The starting design is a 63-residue minibinder that lies against an N-acetyltransferase from Ellagibacter, mainly through its second helix.

Target: MSSQLRAARNAPANSQASATNSTPASSQLHIRLASADDADGIRAVYAPFVSTPVTFEEEVPSCEAYRKRIESICEKYPCLVAEEGGRIVGFAYAHELRERIAFQWNAELSVYLAPAAQGRGAGSCLHAALLELLSLTGIKAVYGVVTSPNPASERLHSAFGFALMGVQPHAGFTCGAWHDVAWYVREIAPFEDAPAPPAPFPAYASAHPDQVNGVIARANESLRL

Starting binder: ILEELAEDLRQYNGASGEEREIARALYLAHRERARNAGSEEAAEEVAREFRRRLRELREEFSQ

Folding the sequences together gives this model.
Amino acid sequence: MSSQLRAARNAPANSQASATNSTPASSQLHIRLASADDADGIRAVYAPFVSTPVTFEEEVPSCEAYRKRIESICEKYPCLVAEEGGRIVGFAYAHELRERIAFQWNAELSVYLAPAAQGRGAGSCLHAALLELLSLTGIKAVYGVVTSPNPASERLHSAFGFALMGVQPHAGFTCGAWHDVAWYVREIAPFEDAPAPPAPFPAYASAHPDQVNGVIARANESLRL
Amino acid sequence: ILEELAEDLRQYNGASGEEREIARALYLAHRERARNAGSEEAAEEVAREFRRRLRELREEFSQ
């Protein structure tokens, strides 16, 4: 259970200790593809959420464990980061929903933001870009899994066209209490009679770099609005 | 049509970060639908729906 579209009611994180260098072209808030080399920065965004009921993690994974997690995701799925001043301030990625090959057209997504990036549209732009990339690779349905109740996250999922499938009561025990989980789904492509298998994202990106670059460019254009 | 959606978002002035984030999510979802619409008429309908959704959002967040 690590697939939160967005953690609502987050406590602010105070990572103002970062040094700001000169202002190169990439110093403004922007979205880009991530790789395993970004794992430490992504982990830094994720870590404050572990003490809240949104991740269901028992403890923050070690740097090495988290690098392997991101590496594994990136072998098959898109991973995106929001970056400002050389610091990762948000991320979004997808991962396998269920193992059997019959389910390969499904994916589960996660979106997390540091407090400094919240309220600036980055979460929505990461989410939209991720959905576009998943659709391009041949994924047909995307799932969001949210600790319930979470009215802000519910409104955001609805705005993106997700439908509530249901609430899993007493889904997990964390932070000293039982928590419910709401499951949201959106169909993002037609369901043909003979569907092609989805492409692993690295293979898609290698074969269609202009399509992927177009998605990223549109996400950054939207972020400037 | 796509420029109209962007302008409607620019003019939307939500009071909270939550309201603004939802407005942007609506914009992105409707922009996607408009880009993929099969006709100019279909894209115009998406734009009208977006404006309706923004009005509903404003009402939901106001007193």

That helix runs across target Gly121, Ser124 and Phe160. The binder's first helix touches target Leu225, and its third reaches target Arg155. All structures and binding outcomes here are computed, and none is measured. Every swap is made in the binder, on the best design so far.

## Candidate 1

Problem: Binder Leu9, Glu32, Arg35 and Phe61 meet target Leu225, Arg186, Arg218 and Arg155, respectively. Is it true that L9F, E32V, R35G and F61R would leave binding unaffected?

Solution: Yes, predicted binding barely changes, so the starting design stays. Binder Phe9 keeps its contact and Val32 touches target Glu132, while positions 35 and 61 disengage. Removing the repulsion from target Arg218 may offset the lost salt bridge to Arg186.

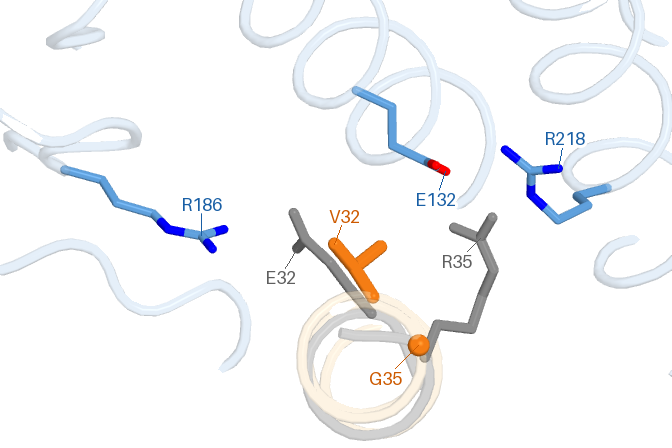
R35G and E32V near target Glu132, Arg186 and Arg218, with old side chains gray, new ones orange and target residues blue. Here and below, any dashes link polar atoms that lie close in one sampled model; the description keeps to bonds found in a majority of the models.

## Candidate 2

Problem: Binder Ala6 touches target Leu225, Glu21 hydrogen-bonds around target Gly121 and Ser124, Leu28 lies between target Cys125 and Phe160, and Glu32 pairs with target Arg186. Would A6N, E21S, L28A and E32D give a firmer hold?

Solution: No, the modelled hold is about as firm as before. Binder Asn6 and Asp32 keep their partners, but Ser21 loses the hydrogen bonds and Ala28 retains only target Phe160. The contacts do not explain this tolerance.

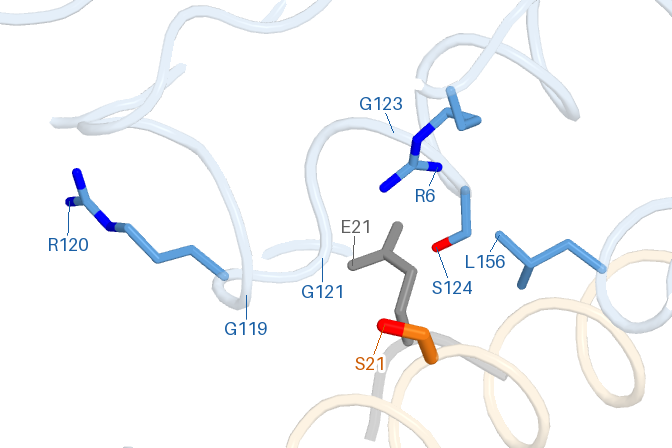
E21S beside target Gly121, Gly123, Ser124 and Leu156.

## Candidate 3

Problem: Binder Arg20 grazes target Gly119, next to the hydrogen bonds of binder Glu21. Would the R20M, E21D variant be preferred over the best design so far?

Solution: No, neither is predicted to bind better. Binder Met20 has no lasting contact, and Asp21 keeps only its backbone bond to target Ser124. Glutamate's additional bonds may add little, since polar groups must shed water to form them.

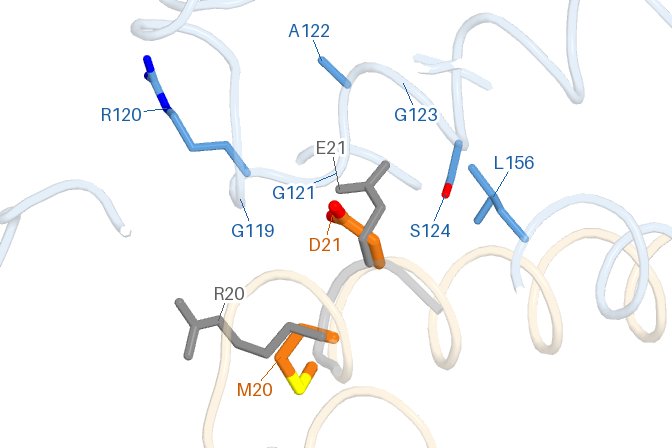
E21D and R20M near target Gly119, Gly121 and Ser124.

## Candidate 4

Problem: Binder Gly17 and Arg20 brush target Gly119, Tyr27 rests on target Leu225, and Phe61 on target Arg155. Would G17T, R20G, Y27F and F61L leave binding unaffected?

Solution: No, predicted binding drops. Binder Thr17, Phe27 and Leu61 contact the same partners, but Arg24 loses its bond to the backbone of target Leu225. Glycine at 20 may also loosen the helix, though no swap is isolated.

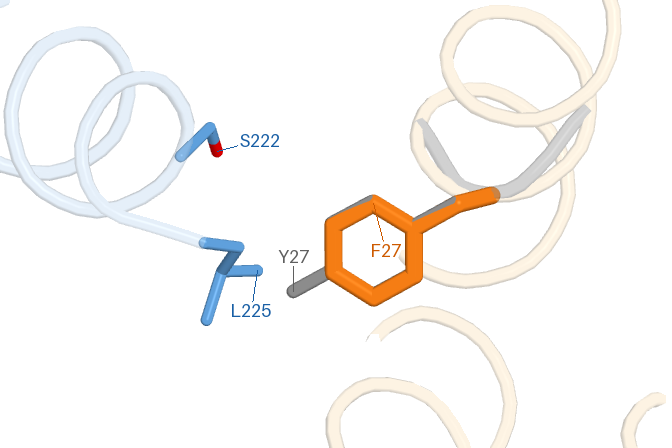
Y27F beside target Ser222 and Leu225.

## Candidate 5

Problem: Binder Tyr27 contacts target Leu225, and Leu28 nestles among target Ser124, Cys125, Ala128 and Phe160. With Y27R and L28F, would the binder hold on more firmly?

Solution: No, less firmly in the model. Binder Arg27 bonds to target Ser222, while binder Arg31 loses its bond there. Binder Phe28 leaves target Ser124 and Cys125 for Leu131 and Glu132, suggesting that a ring fits leucine's site poorly.

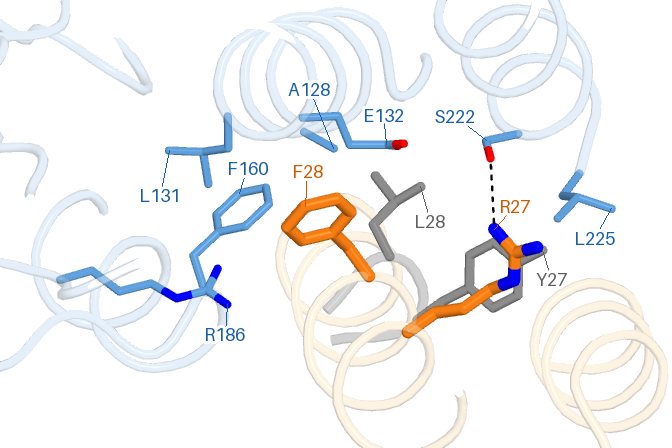
L28F and Y27R near target Ala128, Leu131, Glu132, Phe160 and Ser222.

## Candidate 6

Problem: Binder Ile22 and Glu60 contact target Arg155, Leu26 touches target Ala159, and Leu28 reaches target Phe160. Would the I22P, L26D, L28I, E60M variant be preferred?

Solution: No, the starting design is predicted to bind better. The binder shifts: its Asp26 pairs with target Arg155, Pro22 and Met60 contribute little contact, and Ile28 loses target Phe160. Proline probably distorts the contact helix, and a charge may suit the nonpolar site at 26 poorly.

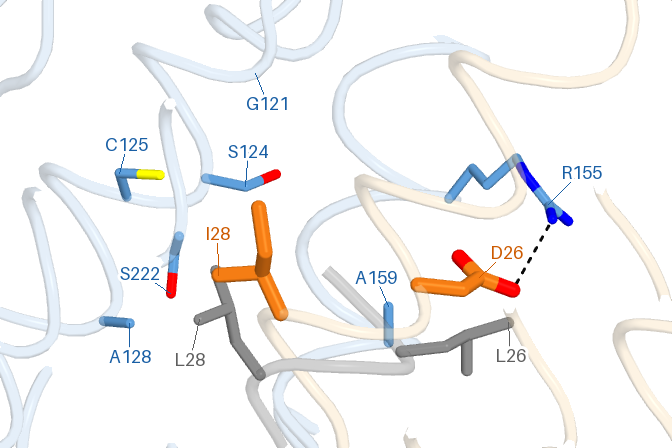
L28I and L26D near target Ser124, Cys125, Arg155 and Ala159.

## Candidate 7

Problem: Binder Tyr27 lies against target Leu225, and Glu32 forms a salt bridge with target Arg186. Is it true that Y27F and E32D would leave binding unaffected?

Solution: No, computed binding weakens. Binder Phe27 keeps its contact, but Asp32 loses the bridge and sits near negatively charged target Glu132. Repulsion may contribute, although E32D kept the bridge in candidate 2. Y27F, shared with candidate 4, is also suspect.

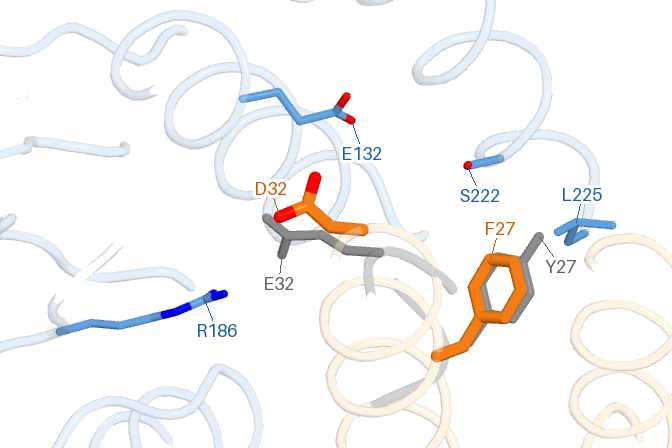
Y27F and E32D near target Glu132, Arg186 and Leu225.

## Candidate 8

Problem: Binder Glu21 bonds around target Gly121 and Ser124, and Glu60 pairs with target Arg155. Would E21D and E60Q tighten the hold?

Solution: No, the predicted hold is much the same. Binder Asp21 still bonds to target Gly121 and Ser124, while neutral Gln60 only skims target Arg155. That salt bridge appears dispensable.

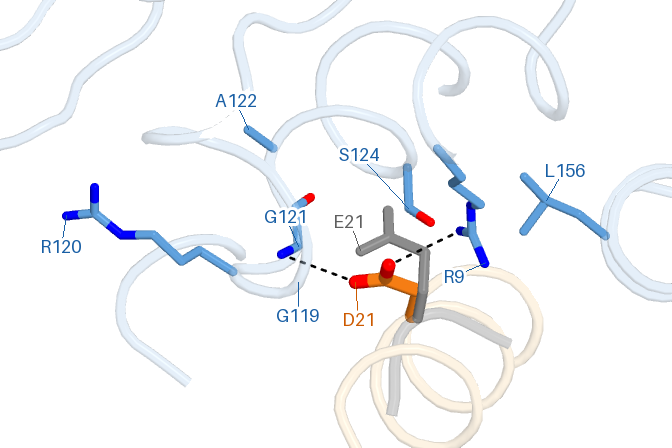
E21D beside target Gly121, Ala122 and Ser124.

## Candidate 9

Problem: Binder Gly17 and Ala29 lightly touch target Gly119 and Ala159, respectively. Would the G17F, A29I variant engage the target better?

Solution: No, the prediction favors the starting design. Binder Phe17 meets target Gly119 and Ile29 reaches target Phe160 and Arg186, but binder Glu21 and Arg24 lose contacts. Bulk at 17 may crowd the target loop, as it may have in candidate 4.

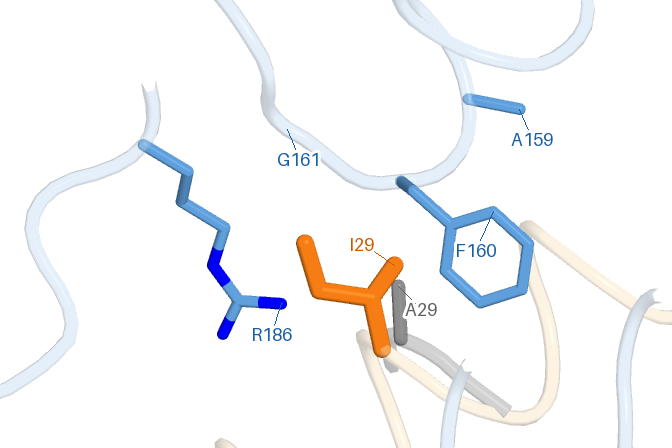
A29I near target Ala159, Phe160, Gly161 and Arg186.

## Candidate 10

Problem: Binder Arg10 grazes target Leu225, Ala25 sits on target Phe160, and Glu32 and Glu60 pair with target Arg186 and Arg155. Would R10K, A25F, E32Y and E60R leave binding unaffected?

Solution: No, predicted binding falls sharply. Binder Tyr32 spreads from target Ala128 to Arg186, Phe25 moves onto target Leu156 and Ala159, and Lys10 and Arg60 make no stable contact. The whole binder shifts, plausibly because a ring cannot fit where Ala25 sat.

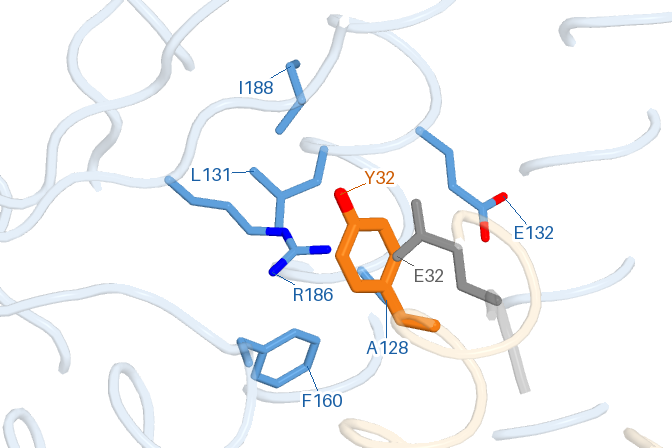
E32Y among target Ala128, Leu131, Glu132, Phe160 and Arg186.

## Candidate 11

Problem: Binder Arg10 brushes target Leu225, and Glu60 pairs with target Arg155. With R10I and E60W, would the binder hold on more firmly?

Solution: No, it is expected to hold less firmly. Binder Ile10 remains marginal, and Trp60 leans on target Arg155, which also loses its salt bridge with binder Glu18. Losing both acidic partners may cost more than the ring provides.

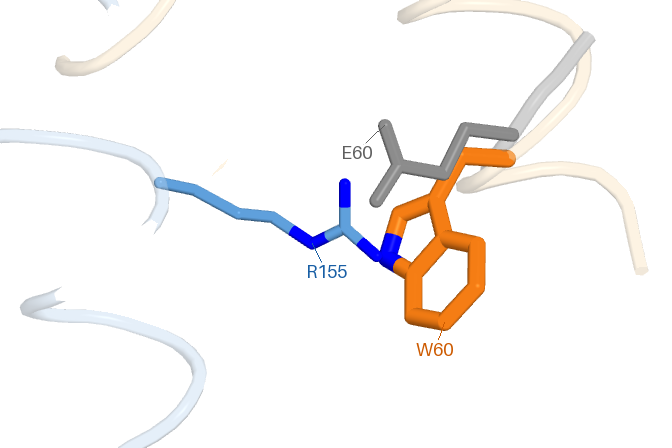
E60W beside target Arg155.

## Candidate 12

Problem: Binder Ala29 only skims target Ala159, while Glu60 pairs with target Arg155. Would the A29Y, E60K variant be preferred?

Solution: Yes, it is predicted to bind better, and both swaps carry forward. Binder Tyr29 covers target Phe160, Gly161 and Arg186, while Lys60 disengages. The ring is the likelier contributor, since its flat face can cover nonpolar surface and lie against arginine.

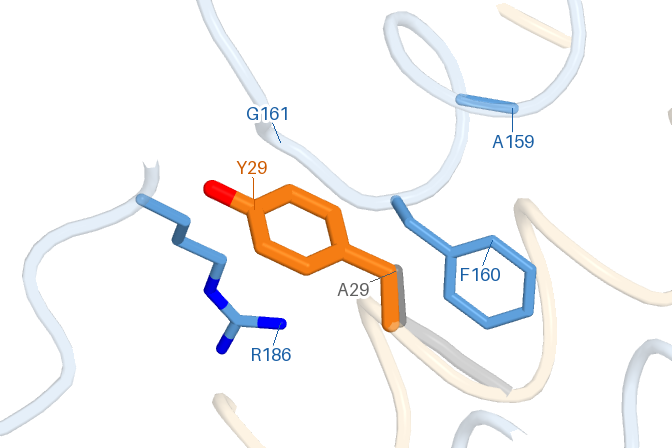
A29Y near target Phe160, Gly161 and Arg186.

## Candidate 13

Problem: Binder Leu9 touches target Leu225. Binder Arg24 lies across target Gly121 and Ser124 and bonds to the backbone of Ser222. Would L9F and R24M leave binding unaffected?

Solution: No, predicted binding rises, and both swaps are kept. Binder Phe9 stays on target Leu225, and Met24 fits against target Gly121, Ser124, Cys125 and Ser222. A flexible, nonpolar chain plausibly suits this patch of small residues, though neither swap is tested alone.

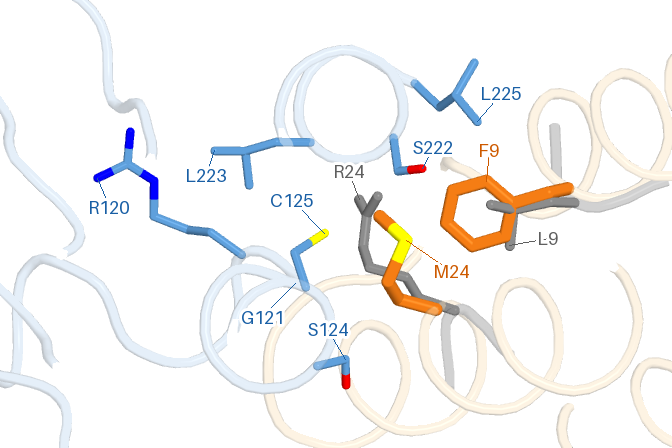
R24M and L9F near target Gly121, Ser124, Cys125, Ser222 and Leu225.

## Candidate 14

Problem: Binder Arg10 now contacts target Leu225, and Met24 spans target Gly121 to Ser222. Would R10M and M24N give a firmer hold?

Solution: No, the modelled hold is far weaker. Binder Met10 keeps its contact, and Asn24 bonds to the backbone of target Gly121 but misses Cys125 and Ser222. Asparagine is probably too short and polar to fill the site.

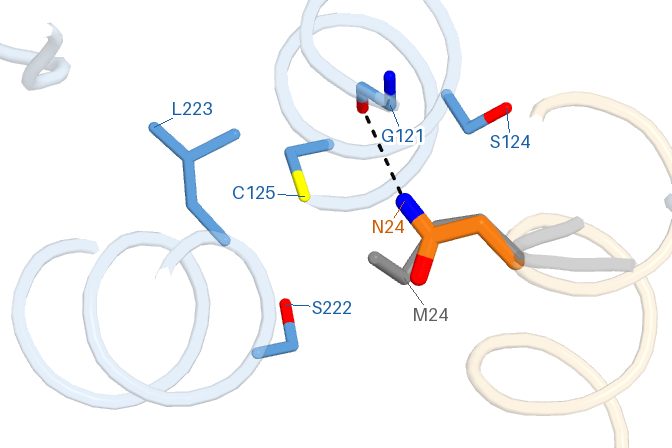
M24N near target Gly121, Ser124, Cys125 and Ser222.

## Candidate 15

Problem: Binder Ala25 and Leu26 rest on target Phe160 and Ala159. Would the A25V, L26D variant be preferred?

Solution: No, the best design so far is predicted to bind far better. The model cannot place this variant reliably, so its contacts are unknown. Branched valine may crowd a tight spot, while aspartate brings charge to a nonpolar contact, echoing candidates 10 and 6.

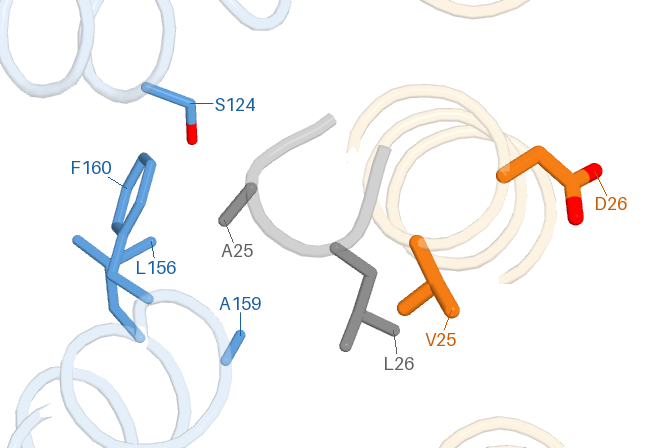
A25V and L26D, laid onto the earlier design's pose, near target Ala159 and Phe160.

## Candidate 16

Problem: Binder Phe9 touches target Leu225, Tyr29 covers target Phe160, Gly161 and Arg186, and loop residues Asn13 and Gly14 have no regular partner. Would F9P, N13E, G14P and Y29F leave binding unaffected?

Solution: No, computed binding drops. Binder Phe29 retains the ring's contacts and the loop stays clear, but Pro9 loses target Leu225. Proline inside the first helix may be the main cost.

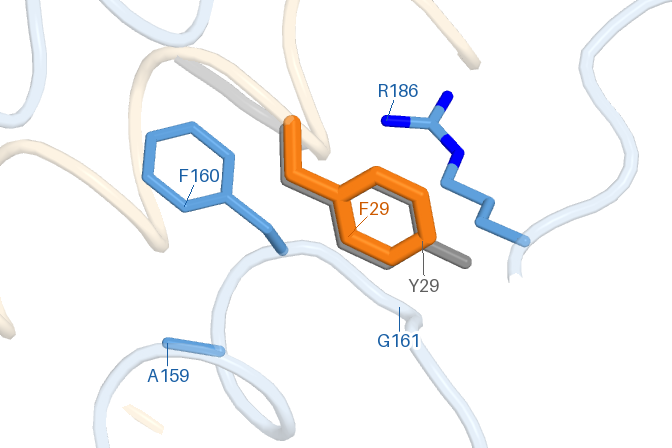
Y29F beside target Phe160, Gly161 and Arg186.

## Candidate 17

Problem: Binder Phe9 contacts target Leu225, Ile22 contacts target Arg155 and Leu156, Met24 fills the site by target Cys125, and Asn36 is unengaged. Would F9L, I22V, M24K and N36R tighten the hold?

Solution: No, the predicted hold is similar, and the swaps are not kept. Binder Leu9 keeps its partner, while Val22 and Arg36 make only glancing contacts. Binder Lys24 reaches target Cys125 and bonds to the backbone of Ser222, so its long chain may stand in for methionine.

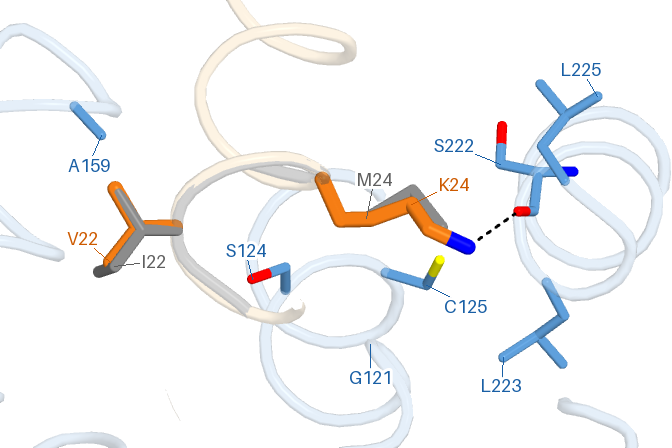
M24K and I22V near target Ser124, Cys125, Ala159 and Ser222.

## Candidate 18

Problem: Binder Ile22 touches target Arg155 and Leu156, Leu26 touches target Ala159, and Gly14 and Lys60 lack stable contacts. Would the G14P, I22V, L26I, K60E variant be preferred?

Solution: Yes, it is predicted to bind better, and all these swaps are kept. Binder Val22 rests on target Leu156, Ile26 keeps target Ala159, and Glu60 grazes target Arg155, which binder Phe61 contacts again. Removing positive charge near that arginine may help, as may a stiffer loop from Pro14, but the credit cannot be divided.

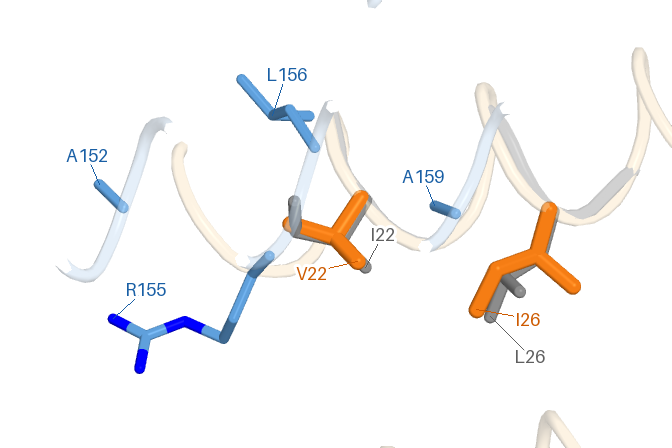
I22V and L26I near target Arg155, Leu156 and Ala159.

## The resulting design

Candidate 18 is the best overall: ILEELAEDFRQYNPASGEEREVAMAIYLYHRERARNAGSEEAAEEVAREFRRRLRELREEFSQ

It carries L9F, G14P, I22V, R24M, L26I and A29Y, with position 60 back to glutamate. It is predicted to bind far better than the start, and its interface is modelled with confidence.

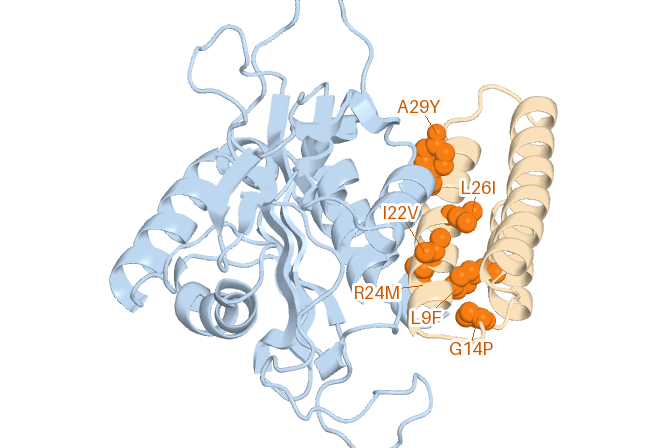
The final complex, with the target pale blue, the binder pale orange and side chains that differ from the start as orange spheres.

## What this target wants

The predictions favor close, largely nonpolar packing along the binder's second helix. Since swaps came in groups, each preference is an inference. Binder position 24 suits a long chain, methionine or perhaps lysine, reaching target Cys125. Position 25 suits a small alanine against target Phe160, with leucine at 28 and tyrosine at 29 alongside. Aliphatic residues at 22 and 26 cover target Leu156 and Ala159, while Tyr27 and phenylalanine or leucine at 9 meet target Leu225.

Polar contacts at binder positions 21 and 60 appear more forgiving, though keeping an acidic partner for target Arg155 seems useful. The predictions disfavor bulk at 17 or 25, a short polar chain at 24, aspartate at 26, a ring at 28, and proline within the contacting helices.